Biochemist: The target is a MarR family transcriptional regulator: MTNERLRLFQAVRLKGRAKADDLAAAAGLSGDAAAPILRDLQAAGHIEEARERLKLTPVGRIALEAELAEERDTVDRAALVAAYHEFDDHNNVLKALMTRWQLKDESTPNDHTDATYDGAVIDDLGVLDVAFAPLLQRFVDLAPRLGHYPAKFARALQLIREGDHSWFARPLADSYHTVWFELHEELIGLAGLTRADEAAAGRAL

The starting binder is a nanobody, numbered sequentially along its chain: QLQLVESGGGLVQAGGSMRLSCAASRNIVLEAMGWHRQAPGKQRELVAKILLSITDYADSVKGRFTISRDNTKNTVYLQMNSLKVEDTAVYYCAASRFNKEPEYWGQGTQVTVSS

Predicted complex (target, then binder):
């Protein structure tokens, strides 16, 4: 169906270049469900493979932008923009947590050897996650294609709580921060904005 | 749309303790909450602030004052120990977004420290 296809197509853009299994996971799909969709996108000339990684072609980028524009036309824009403004408050809290995760003060890098310090930051992430859940559900209600995001946040937080703290912000994986960044990109797109415009306004990160 | 009501002020002898409370009219989990004070003839100054578990204090109160919160009651507290005469002021609860200047203020509660 179009939600699963568009999730996977967009996952290629969001990841830039990724293996098929990573794209399936990013889209909330099994490898078996993703495989025929990826083959169809490749046959249409929208994605291409090099060294087992898939990326958008120039034709695919144009096709994706058109499909995302069609999705945007189905969304209650005023409701989305209002929810996106509420997201800014949550995003500022997440940025404060990222700073605490990376730095123990203005200039001391966090080497993650202080379990009490790191535990407090992880607990605060949990508080943010609970407080964010109603707003995230509003985004999913407005744009059902985003329905795989709640499980992605839950999975990242589960891995952190099981002791793999790299899932807080690990780059190139679906860590909590990576999933948040990708959702923010999705919301900017659905609102008809660009990340460059949002960065100039001080809202993108 | 956010109302803040302080309580707990009054008269206390130097060396004593006092706890201020600030009740918020709605959920404040993601708000940056703070206590400010204004002594007679002086400008209002930040005393303590809290965002989630992150706290910060003015140098003049470090080690004597503790800011805390109870998310289930939408309430922020200021525990003041080892009070000094120079702590005499009207204490205000404040709330802000985004590490911005406070947008919402309470009416204030008088704290008077006698020698």
């Amino acid at each position: 169906m179009t939600n699963e296809r568009l999730r996977l197509f967009q996952a290629v853009r969001l990841k830039g270049r990724a293996k098929a299994d990573d794209l399936a996971a990013a889209a909330g799909l099994s490898g078996d469900a993703a495989a025929p969709i990826l083959r169809d996108l490749q046959a249409a000339g929208h994605i291409e493979e090099a060294r087992e990684r898939l990326k958008l072609t120039p034709v695919g980028r144009i096709a994706l932008e058109a499909e995302l524009a069609e999705e945007r036309d189905t969304v209650d824009r005023a409701a989305l923009v209002a929810a996106y403004h509420e997201f800014d408050d949550h995003n500022n809290v997440l940025k404060a947590l990222m700073t605490r995760w990376q730095l123990k003060d203005e200039s001391t890098p966090n080497d993650h050897t202080d379990a009490t310090y790191d535990g407090a930051v992880i607990d605060d992430l949990g508080v943010l996650d609970v407080a964010f859940a109603p707003l995230l559900q509003r985004f999913v209600d407005l744009a059902p294609r985003l329905g795989h995001y709640p499980a992605k946040f839950a999975r990242a937080l589960q891995l952190i709580r099981e002791g793999d703290h790299s899932w807080f912000a690990r780059p190139l994986a679906d860590s909590y921060h990576t999933v948040w960044f990708e959702l923010h990109e999705e919301l900017i797109g659905l609102a008809g904005l660009t990340r460059a415009d949002e960065a100039a306004a001080g809202r993108a990160l | 749309q956010l109302q803040l009501v302080e309580s707990g002020g009054g008269l206390v002898q130097a060396g004593g303790s006092m706890r201020l409370s600030c009740a918020a009219s709605r959920n404040i989990v993601l708000e940056a909450m703070g206590w400010h004070r204004q002594a007679p003839g002086k400008q209002r100054e930040l005393v303590a602030k809290i965002l989630l578990s992150i706290t910060d204090y003015a140098d003049s109160v470090k080690g004597r004052f503790t800011i805390s919160r109870d998310n289930t009651k939408n309430t922020v507290y200021l525990q003041m120990n080892s009070l000094k005469v120079e702590d005499t002021a009207v204490y205000y609860c404040a709330a802000s977004r985004f590490n911005k200047e406070p947008e919402y203020w309470g009416q204030g509660t008088q704290v008077t420290v006698s020698s």

Structural biologist: Every structure and binding effect we discuss is computed, and none is measured.

Biochemist: True or false: the binder changes S53->Q/F98->N strengthen binding.

Structural biologist: False; predicted binding weakens. In the starting template, S53 in CDR2 hydrogen-bonds to target R100 and D124, while F98 in CDR3 rests against target N92. The mutant cannot be placed reliably, and neither change can be blamed alone.

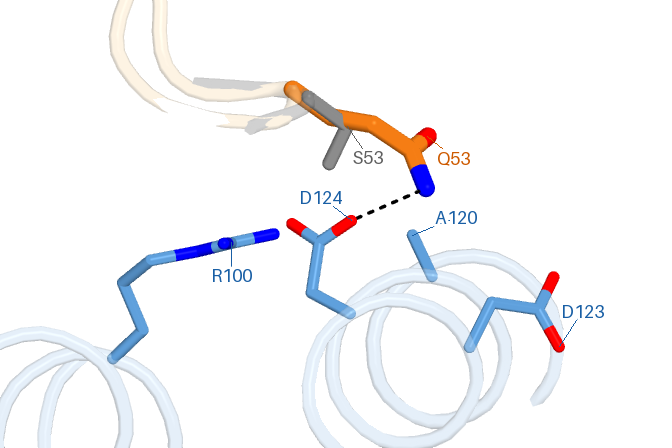
S53->Q near target R100, A120, D123 and D124, with the old side chain gray, the new one orange and target residues blue. In every panel, a dashed line is a polar contact in that particular model; the discussion ignores those that don't recur across predictions.

Biochemist: Can you tell me whether S53->K improves or worsens binding?

Structural biologist: It is predicted to worsen it. The pose is uncertain, but a long, positive lysine plausibly fits poorly where serine bonds to the target's positive R100.

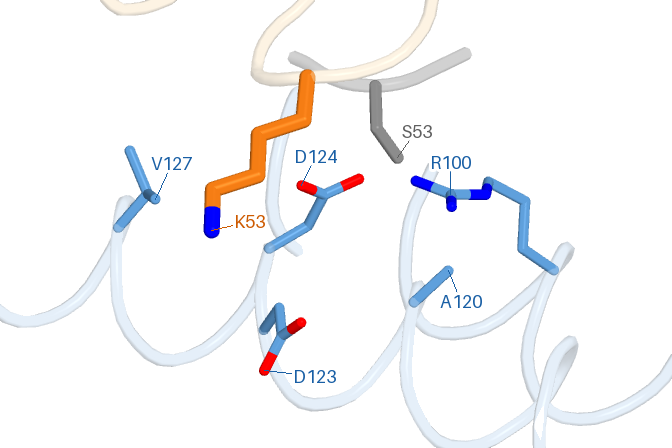
S53->K among target R100, A120, D123, D124 and V127.

Biochemist: Does L52->H favour binding or disfavour it?

Structural biologist: Disfavours it, in the prediction. This CDR2 leucine nestles against target V93, L97, D124 and V127. No dependable pose emerges for histidine, whose polar ring probably suits that largely hydrophobic patch less well.

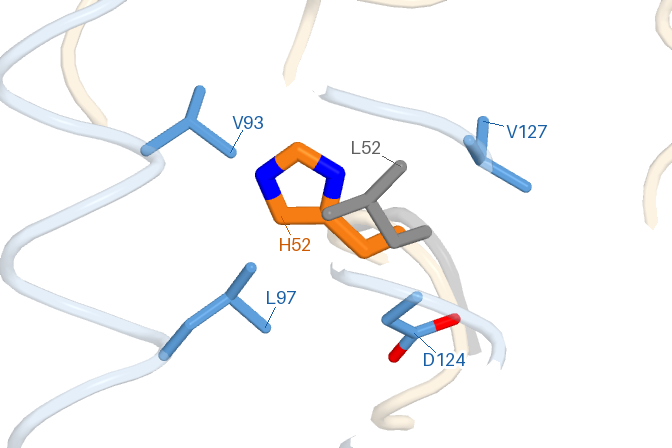
L52->H laid onto the template's pose, with target V93, L97, D124 and V127.

Biochemist: What is the expected outcome of A32->T/I54->L?

Structural biologist: Probably improved binding, and this becomes the template. Binder position 32, in CDR1, has no steady target contact before or after, and both residues at 54, in CDR2, lean on target R100. The contacts don't explain the gain.

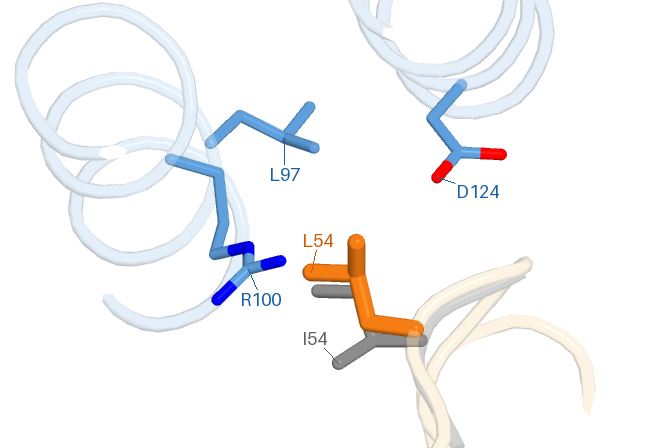
I54->L beside target L97, R100 and D124.

Biochemist: True or false: F98->L strengthens binding.

Structural biologist: False; predicted binding is essentially unchanged, so the template stays. Phenylalanine here touches target N92 and A96, while leucine keeps only N92. The aromatic ring seems dispensable.

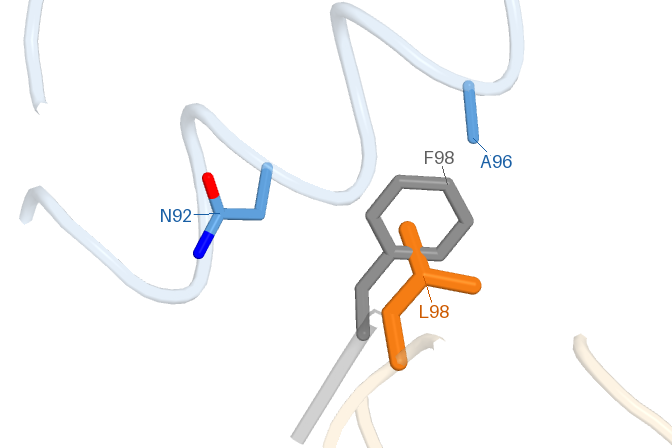
F98->L beside target N92 and A96.

Biochemist: Does F98->V improve or worsen binding?

Structural biologist: It improves predicted binding and is carried forward. Valine keeps target N92 and trades A96 for V93. Since leucine brings no gain, I infer that valine's compact, branched shape fits this stretch of helix better.

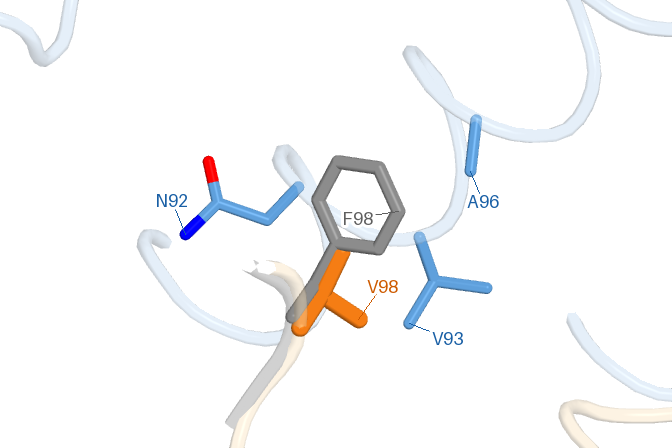
F98->V with target N92, V93 and A96.

Biochemist: Does L54->W/V98->L favour binding or disfavour it?

Structural biologist: Neither, the prediction suggests, and the template stands. Tryptophan keeps target R100, adds packing against A96 and L97, and hydrogen-bonds to D124, but leucine at 98 loses target V93. The effects may cancel, though this mutant doesn't separate them.

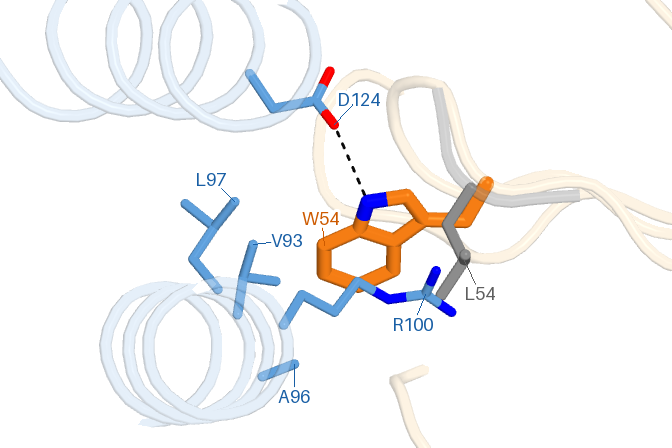
L54->W among target V93, A96, L97, R100 and D124.

Biochemist: What should we expect from L54->A/R97->K?

Structural biologist: Better predicted binding, and both changes enter the template. Alanine still reaches target R100. In CDR3, lysine forms a salt bridge with target D89, which arginine only packs against in the preceding template. That pairing may help, although arginine also makes it in the starting design, and neither change is isolated.

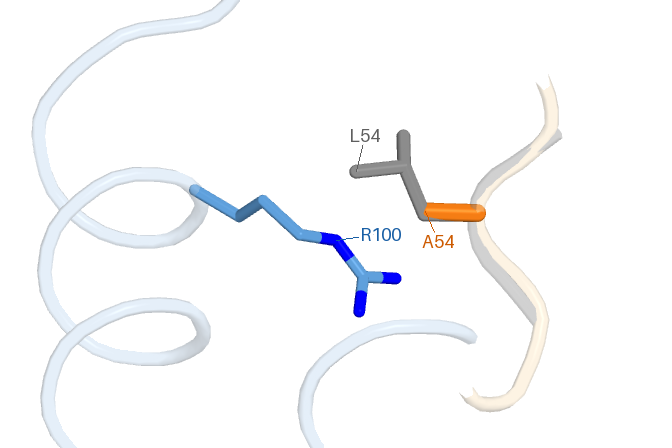
L54->A next to target R100.

Biochemist: True or false: D56->T strengthens binding.

Structural biologist: True, computed binding improves, and T56 joins the template. Neither residue at this CDR2 position makes a lasting target contact, so the contacts offer no explanation. An indirect effect of removing the negative charge is conceivable.

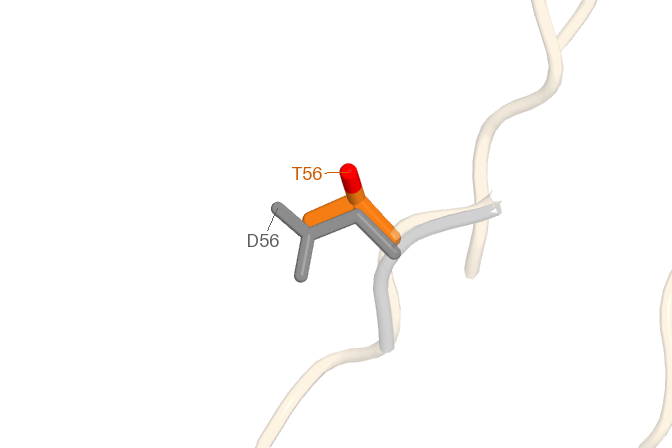
D56->T, with no target residue close enough to draw.

Biochemist: Can you tell me whether A54->I/V98->Y improves or worsens binding?

Structural biologist: It greatly worsens predicted binding. Isoleucine touches target A96 as well as R100, while tyrosine keeps target N92 but exchanges V93 for A96. Two larger side chains may crowd the same spot, though their separate effects are unknown.

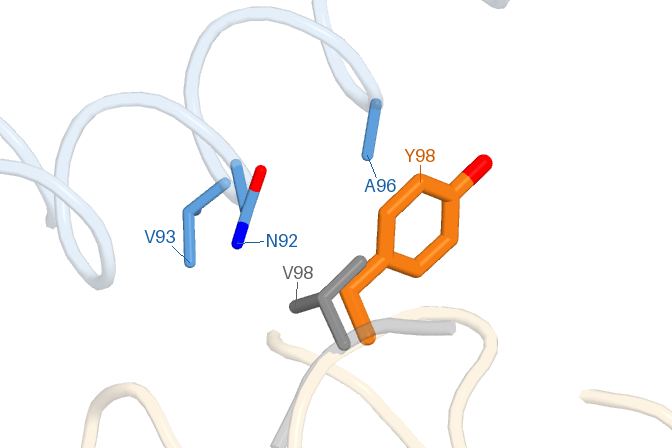
V98->Y beside target N92, V93 and A96.

Biochemist: Does S53->A favour binding or disfavour it?

Structural biologist: Disfavours it, as modelled. The backbone hydrogen bond to target D124 survives, but the side-chain bonds to R100 and D124 disappear. Alanine is serine without the hydroxyl, which suggests that this group matters.

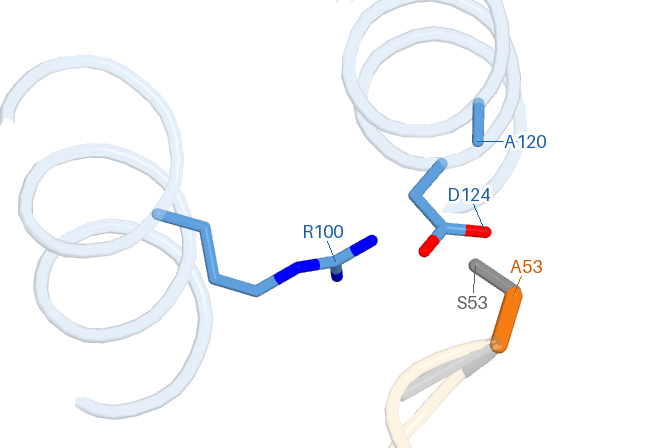
S53->A with target R100, A120 and D124.

Biochemist: What is the expected outcome of V98->P/P102->A?

Structural biologist: Probably diminished binding. Proline at 98 touches target N92 and V93 as valine does, and binder position 102 has no steady target contact either way. The contacts leave this unexplained, although moving a proline could reshape CDR3.

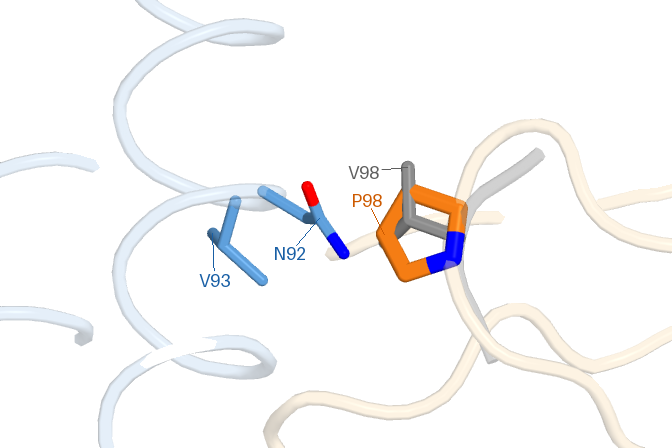
V98->P beside target N92 and V93.

Biochemist: True or false: S53->N strengthens binding.

Structural biologist: False; binding is predicted to weaken. Asparagine packs against target D124 and bonds to it through both backbone and side chain, but the bond to target R100 is gone. Polarity alone seems insufficient, since serine engages both partners.

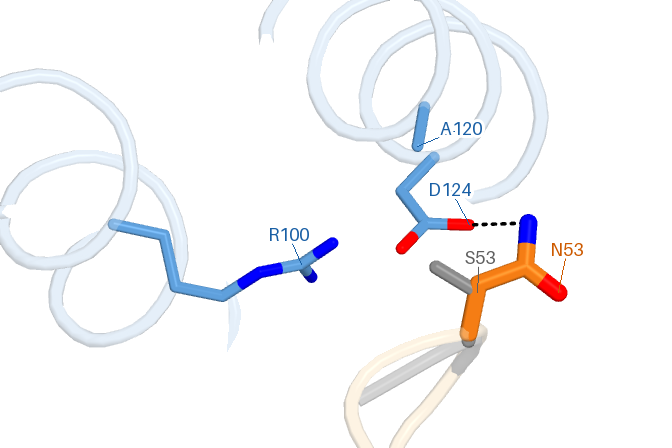
S53->N near target R100, A120 and D124.

Biochemist: Does L30->H/S53->Y improve or worsen binding?

Structural biologist: It sharply worsens modelled binding. The template's L30, in CDR1, lies against target H90 and V93. Histidine makes that position more polar, and tyrosine may be too bulky for serine's place by target R100 and D124. Without a trustworthy pose, both explanations remain inferences.

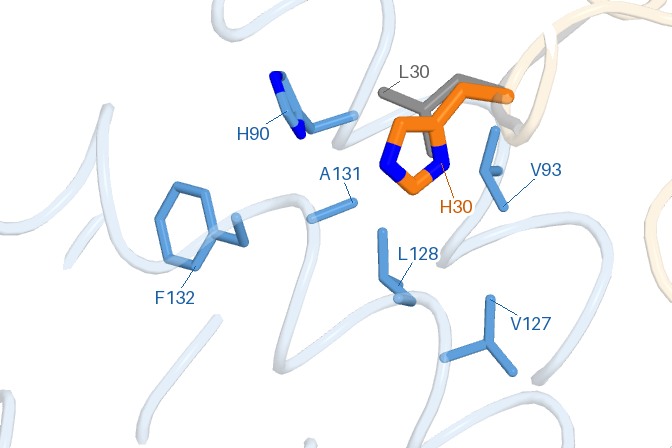
L30->H laid onto the template's pose, with target H90, V93, V127, L128, A131 and F132.

Biochemist: Does S53->G/A54->L favour binding or disfavour it?

Structural biologist: It is predicted to disfavour it. Glycine retains only the backbone bond to target D124, leucine at 54 still meets target R100, and binder L30 gains contact with target D89. Losing the hydroxyl is a plausible cause, given S53->A, but position 54 may contribute.

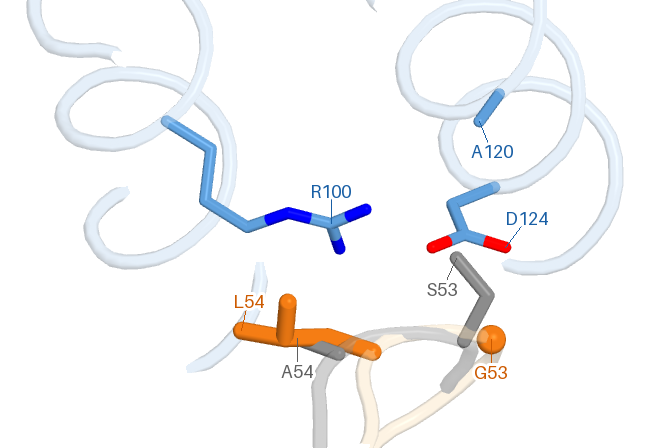
S53->G/A54->L with target R100, A120 and D124.

Biochemist: What outcome is expected for L51->D/S53->D?

Structural biologist: Probably much weaker binding. The template's L51, in CDR2, only grazes target A96 and R100, and the mutant has no reliable pose. Two new negative charges might repel target D124 or be costly to bury, besides the loss of serine's hydroxyl.

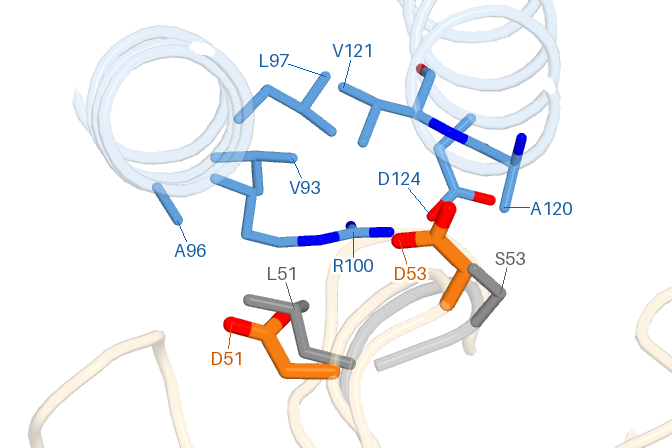
L51->D/S53->D laid onto the template's pose, with target residues including A96, L97, R100 and D124.

Biochemist: True or false: L52->V/K97->Y strengthens binding.

Structural biologist: False; predicted binding gets far weaker. The shorter valine keeps target D124 and V127 but no longer reaches V93 and L97. Tyrosine touches target D89 without a salt bridge, and binder V98 also loses target V93. Lost packing and lost charge pairing may both count.

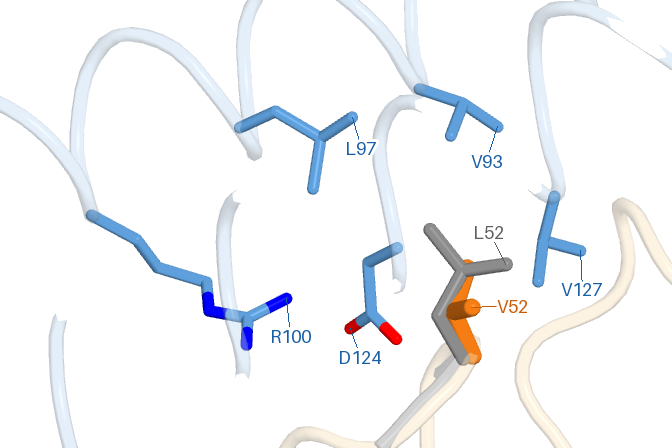
L52->V among target V93, L97, R100, D124 and V127.

Biochemist: Which design comes out best overall?

Structural biologist: The template carrying A32->T/I54->A/D56->T/R97->K/F98->V. It has a confidently modelled interface and far better predicted binding than the start: QLQLVESGGGLVQAGGSMRLSCAASRNIVLETMGWHRQAPGKQRELVAKILLSATTYADSVKGRFTISRDNTKNTVYLQMNSLKVEDTAVYYCAASKVNKEPEYWGQGTQVTVSS

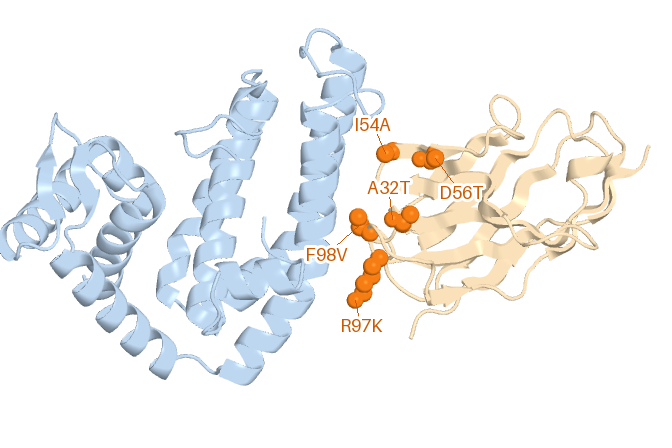
The whole final complex, with the target pale blue, the binder pale orange and side chains that differ from the start as orange spheres.

Biochemist: So what does this target want from a binder?

Structural biologist: On this helical surface, the predictions favour serine at binder position 53, bonding to both target R100 and D124. Every mutant replacing it fares worse. They favour leucine at 52, spanning target V93, L97, D124 and V127, and compact valine at 98 against target N92 and V93.

The best design also has hydrophobic L30 on target H90 and V93, small A54 against target R100, and positive K97 paired with target D89, although the evidence for these comes from paired changes. Threonine is preferred to aspartate at binder position 56 despite making no steady contact.

The predictions argue against histidine at 52 and, from combined changes, against acids at 51 and 53, enlarging 54 alongside a tyrosine at 98, or shortening 52 while removing the charge at 97.